Biochemist: An arginine on a loop of this polyketide cyclase from Actinomycetes sits among the side chains of our starting nanobody.

The target is: MGDYEHSTTVAADPDELFDYLSDVHNLPDYFAAMREAEPTGKPSHGGEEVHVVADVEGARREGEAWIDTDKDTRTLSWGSEGPNGYGGALEVGGSAGEATVTVKLHTERADGPGIRAGLEQTLAEIKTAVEGSSTS

The nanobody is: QVQLVESGGGLVQSGDSLRLSCTASGRIEDFDSTGWYRQAPGKRRELVADIRSSGRTKYADSVKGRFTISRDNTKDTVYLQMNSLKPEDTAVYYCNALAIMSFLDYWGKGTQVTVSS

Folding the sequences together gives this model.
């Protein structure tokens, strides 16, 4: 069982950053293992079901997740479709030019440093994707 | 795609033992956890036991002391040893493998366990 939380700052406007992060087709830009994300058209958990393609250890793998967004609180929430008791949330705050991104995760099915490392990588990829304008 | 194939289910009497097996088409070590759920008619699917990549195990209270989960990484197989079976253990048992940071959640097709009184 574990609760995980990590934060970073991103040189961006919070509303623009959240619009970028909450677009389902942009998830592969910052979830490192993810190659594709496509809405299935089915509602789930107050949001929508998303088909995910991931590249794990060089092998293509597929599955379904749910994703819900709340623009008023700049919150993106997600989890698996099954009964595994995990879910995550990403919150965008801060001020123009200095947004903050906080990622939280709860899981009943895993323990260990791999979860923390994954969250840290996600935040680093967000920062790289948004602040890497010099490479366009 | 990773496939999970369960075997070992069947019809037994109260007090009997069964061993379930779940074999993966990929490396079981690559998942954060692998485990067993069960679903009785009209009930929600519930976690029975899991084994983490660390080797730590977790059990539902209703099976603790009677069921044992174990893993053989050389065969990519997870076992559920079910002792002192009760009619309440009657359910379809599903193997599950989970990779949380990859958003992957695999399920087997299930194997029926029926315990008569």
């Amino acid at each position: 069982m574990g609760d995980y939380e990590h934060s970073t700052t991103v040189a961006a406007d919070p509303d623009e950053l959240f619009d970028y992060l909450s677009d389902v087709h942009n998830l592969p830009d910052y979830f490192a293992a993810m190659r594709e994300a496509e809405p299935t058209g089915k509602p789930s958990h107050g949001g929508e079901e998303v088909h995910v393609v991931a590249d794990v250890e060089g092998a293509r793998r597929e599955g379904e997740a749910w994703i819900d967004t709340d623009k008023d609180t700049r919150t993106l929430s997600w989890g698996s479709e099954g009964p595994n008791g995990y879910g995550g949330a990403l919150e965008v705050g801060g001020s123009a030019g200095e947004a903050t991104v906080t990622v939280k995760l709860h899981t009943e099915r895993a323990d260990g440093p791999g979860i923390r490392a994954g969250l840290e990588q996600t935040l680093a990829e967000i920062k790289t994707a948004v602040e890497g304008s010099s490479t366009s | 795609q990773v496939q999970l194939v369960e075997s070992g289910g069947g019809l037994v009497q109260s007090g009997d033992s069964l061993r379930l097996s779940c074999t993966a088409s990929g490396r079981i070590e690559d998942f954060d956890s692998t485990g067993w759920y069960r679903q009785a008619p009209g009930k929600r699917r519930e976690l029975v036991a899991d084994i983490r990549s660390s080797g730590r195990t977790k059990y539902a209270d209703s099976v603790k002391g009677r069921f044992t989960i174990s893993r053989d990484n050389t065969k990519d197989t997870v076992y559920l040893q079910m002792n002192s079976l009760k009619p309440e253990d009657t359910a379809v048992y599903y193997c599950n493998a989970l990779a949380i940071m990859s958003f992957l959640d695999y399920w087997g097709k299930g194997t029926q366990v029926t315990v008569s009184s």

Structural biologist: That is target R109, which forms a salt bridge with binder D50, while CDR3 lies against a hydrophobic patch nearby. Numbering is sequential along each chain, not by an antibody scheme. All structures and outcomes here are computed, not measured.

Biochemist: Quick check on F31L/S33I in CDR1: predicted gain, loss, or wash?

Structural biologist: A large loss, with no reliable placement. Binder F31 only grazes target R61, but S33 hydrogen-bonds to the side chain and backbone of R109. Isoleucine lacks that hydroxyl, though either edit could be responsible.

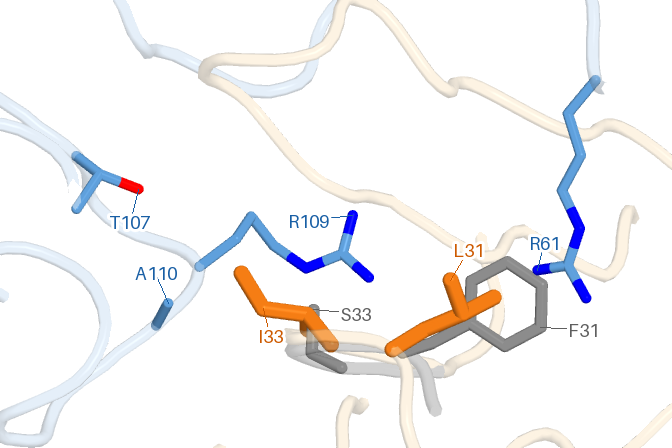
F31L/S33I overlaid on the earlier pose near target R61 and R109, with old side chains gray, new ones orange and target residues blue. Each close-up shows one of several predicted models, with close polar atoms joined by dashes; some don't hold up in repeat predictions, and the text doesn't count them.

Biochemist: Is D32L/D50L predicted to bind more strongly?

Structural biologist: No, far more weakly, and the docking is uncertain. D32 in CDR1 rests against target A110, and D50 in CDR2 balances R109's charge. Leucine cannot form that salt bridge, a plausible but unisolated cause.

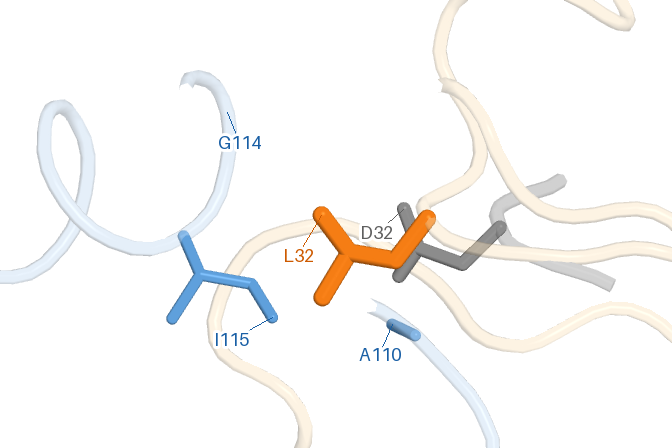
D32L beside target A110 and I115.

Biochemist: True or false: S102A/F103M in CDR3 changes predicted binding very little.

Structural biologist: False; it improves greatly, and this becomes the working design. Position 102 brushes target A33, V52, A54 and V56 either way. M103 keeps phenylalanine's contacts with target F31, M34 and W78 and adds A65. Flexible methionine may fit better, or alanine may suit its nonpolar neighbours.

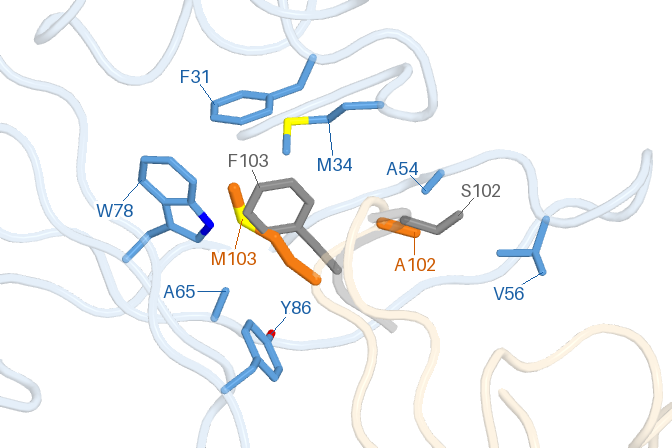
S102A/F103M among target F31, M34, V56, A65 and W78.

Biochemist: What is the forecast for R52L/D105S?

Structural biologist: A gain, so both edits carry forward. In CDR2, L52 gives up arginine's backbone hydrogen bonds and salt bridge to target D111 but still lies against R109 and A110. In CDR3, position 105 switches its hydrogen bond from target S80 to N84. Packing may suffice at 52, though the credit cannot be divided.

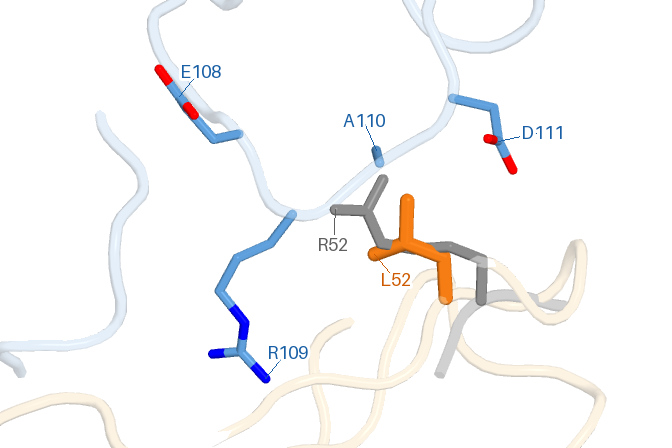
R52L against target E108, R109, A110 and D111.

Biochemist: Is T34W/I100W expected to bind more strongly?

Structural biologist: No, more weakly, in a different pose. I100 in CDR3 nestles among target Y86, L105, T107 and I115, whereas W100 lands on V52, E62 and G63. Position 34 in CDR1 moves from the edge of R109 to R61. Either tryptophan may be too bulky.

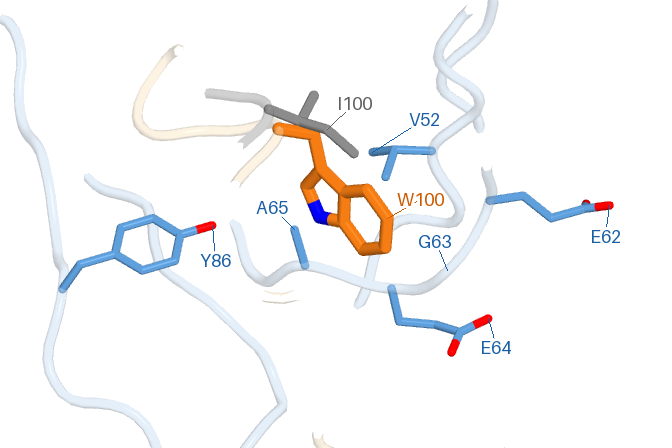
I100W near target V52, E62 and G63, with the old binder overlaid on the new pose.

Biochemist: True or false: K58I leaves predicted binding much the same.

Structural biologist: False; it deteriorates sharply. K58 in CDR2 forms a salt bridge with target E108 and hydrogen-bonds to its backbone. Isoleucine can do neither, and the nanobody docks differently, with I58 against E62. The lysine probably anchors the original pose.

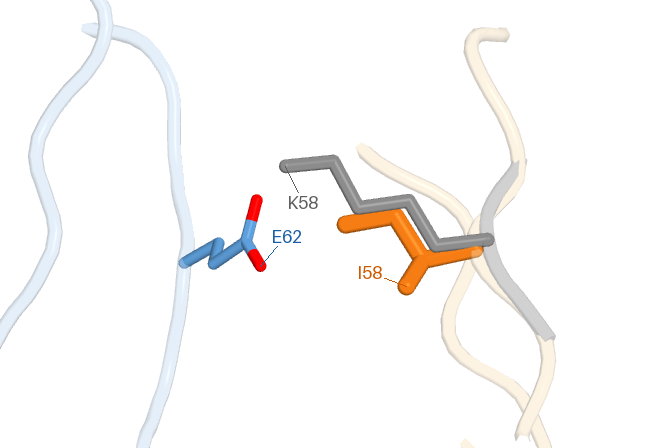
K58I near target E62, with the old binder overlaid on the new pose.

Biochemist: A99L in CDR3: gain, loss, or wash in the model?

Structural biologist: A wash, so A99 stays. Leucine keeps the contact with target V56 and reaches R61, but binder D32 leaves A110 and S33 loses its bond to R109's backbone. The gains and losses may cancel.

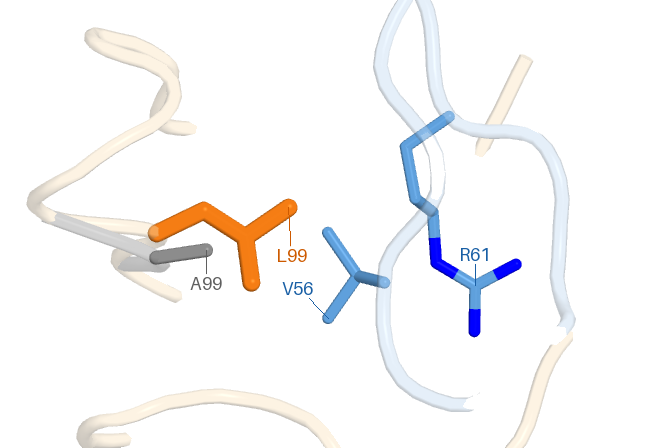
A99L beside target V56 and R61.

Biochemist: Does D32W/N96V strengthen predicted binding?

Structural biologist: No, it weakens it greatly and changes the pose. W32 leaves target A110 for V52, S80 and the R61 to E64 strand. N96 in CDR3 hydrogen-bonds to R109, whereas V96 merely skims R61. Added bulk or lost polarity could be the cause.

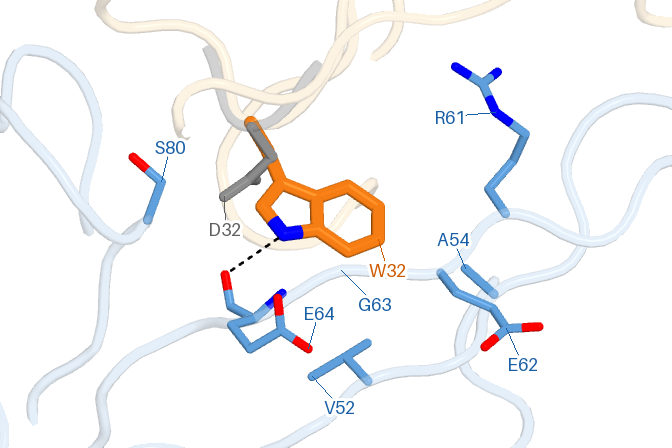
D32W near target V52, R61 and E64, with the old binder overlaid on the new pose.

Biochemist: True or false: L52I/S54N in CDR2 makes little predicted difference.

Structural biologist: False; binding deteriorates. I52 keeps target A110 but loses R109, and N54 gives up serine's hydrogen bond to D111, just grazing P113. This loop seems sensitive to side-chain shape at one position or both.

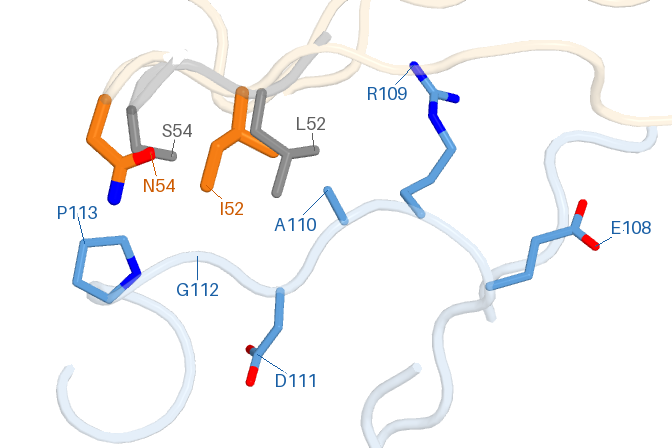
L52I/S54N along the target loop from E108 to P113.

Biochemist: Where does the prediction put D50K?

Structural biologist: At a large loss, with no dependable pose. A positive charge replaces the negative partner of target R109. Since leucine here also accompanies a large loss, the missing salt bridge may matter even without repulsion.

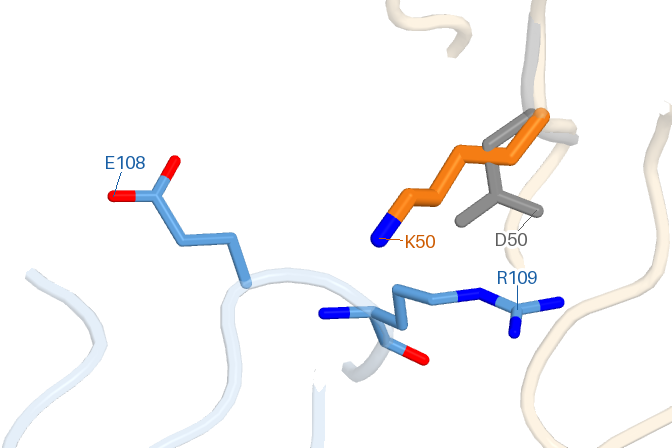
D50K overlaid on the earlier pose beside target E108 and R109.

Biochemist: Is D32I alone predicted to bind more strongly?

Structural biologist: No, far more weakly. The nanobody reorients, and I32 trades target A110 for glancing contacts around V52 and E62. Aspartate's modest packing doesn't explain so large an effect; perhaps it shapes CDR1.

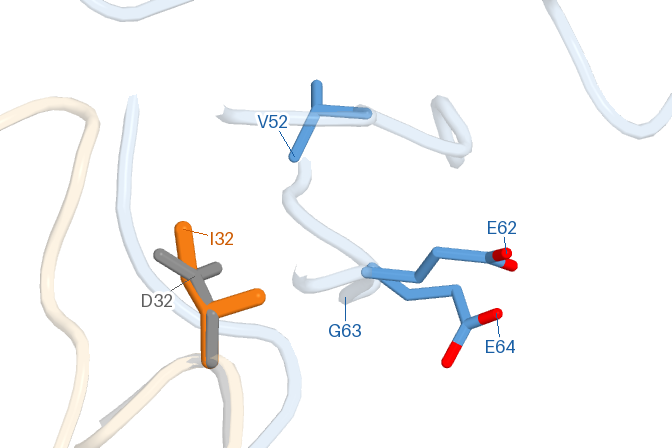
D32I near target V52, E62 and E64, with the old binder overlaid on the new pose.

Biochemist: True or false: D30E/D32Y hardly alters predicted binding.

Structural biologist: False; it falls steeply, and no pose is convincing. D30 in CDR1 sits near the like charge of target E57, and glutamate keeps that charge. Tyrosine is suspect, since every replacement of D32 so far fares badly, but it isn't isolated.

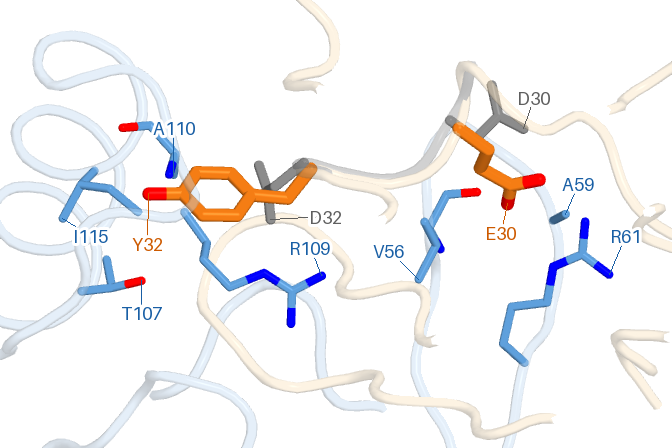
D30E/D32Y overlaid on the earlier pose near target R61, R109 and A110.

Biochemist: Gain, loss, or wash predicted for T34V/K58E?

Structural biologist: A large loss, with a shifted pose. Position 34 loses its light touch on target R109. E58 cannot pair with E108 and ends up near E62, another acid. As with K58I, the lost positive charge is a likely cause.

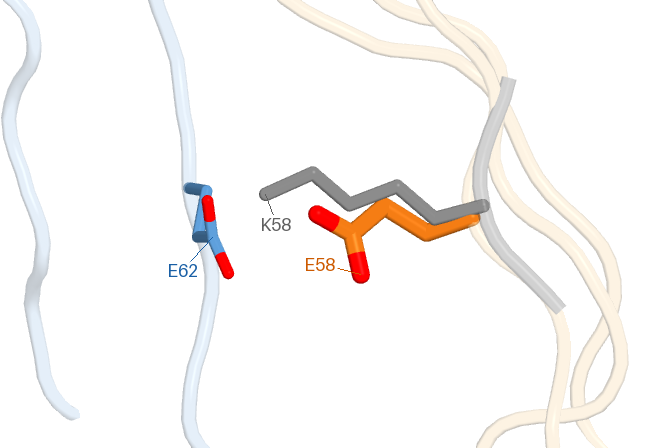
K58E near target E62, with the old binder overlaid on the new pose.

Biochemist: Should I100L/Y106V in CDR3 bind more strongly?

Structural biologist: No, the prediction is much weaker, with the nanobody docked differently. L100 leaves the patch around target Y86 and I115 for V52 and A54, while V106 loses tyrosine's hydrogen bond to the E62 backbone. Isoleucine's shape may matter, but so may the tyrosine.

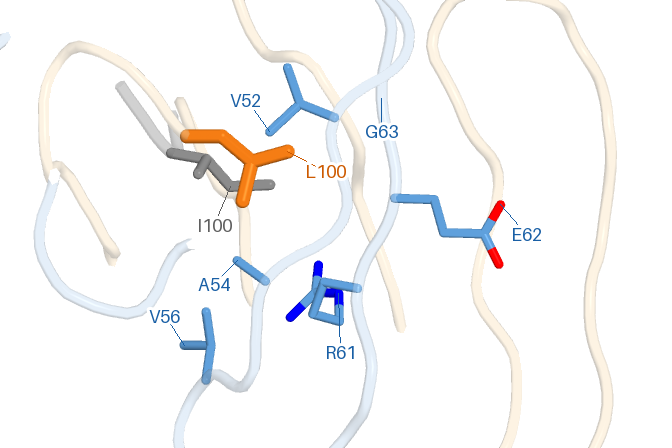
I100L near target V52 and A54, with the old binder overlaid on the new pose.

Biochemist: True or false: T34V alone changes predicted binding very little.

Structural biologist: False; it improves, and valine is kept, which points to K58E in the earlier pair. Like threonine, valine only grazes target R109, so direct contact explains little. Binder L52 and S54 gain contacts with D111, suggesting an indirect adjustment of CDR2.

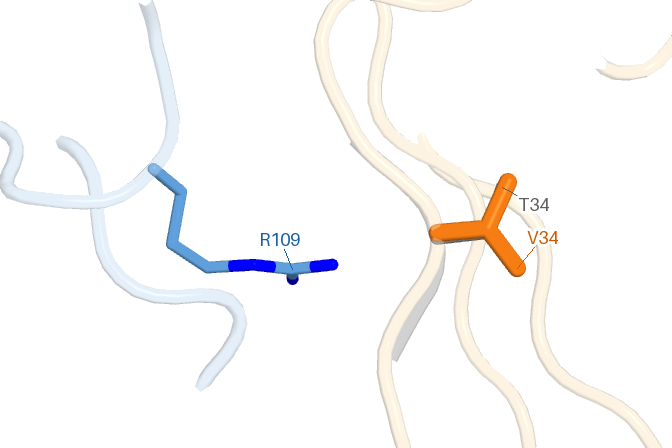
T34V beside target R109.

Biochemist: Which design is best overall?

Structural biologist: The one carrying T34V/R52L/S102A/F103M/D105S, with a confidently modelled interface and predicted binding far above the start.

Its sequence is: QVQLVESGGGLVQSGDSLRLSCTASGRIEDFDSVGWYRQAPGKRRELVADILSSGRTKYADSVKGRFTISRDNTKDTVYLQMNSLKPEDTAVYYCNALAIMAMLSYWGKGTQVTVSS

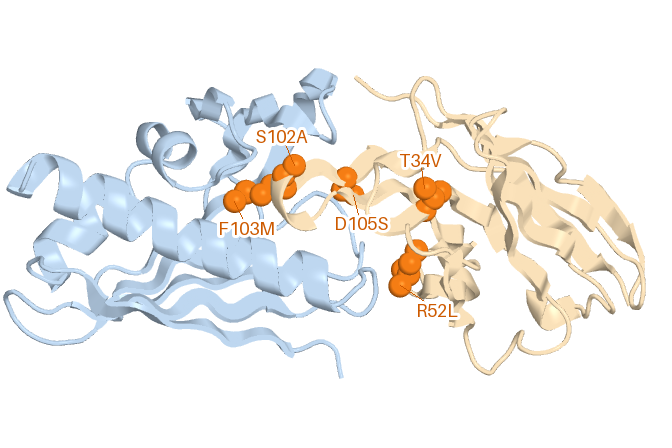
The final complex, with the target pale blue, the binder pale orange and side chains changed from the start as orange spheres.

Biochemist: So what does this target want?

Structural biologist: The predictions favor a polar cradle for target R109, with acidic D50 and hydrogen bonds from S33, Y37 and N96, plus positive K58 opposite target E108. Along the same loop, L52 supplies packing and S54 bonds to D111.

In CDR3 they favor fitted hydrophobic side chains: I100 against target Y86 and I115, M101 against L119, and M103 against F31, M34 and W78. Small residues suit binder positions 34, 102 and 105, though only valine at 34 is supported by a single edit.

They disfavor removing or reversing the charges at binder 50 and 58, hydrophobic replacements for D32 and, less certainly, tryptophan at 34 or changes to I100.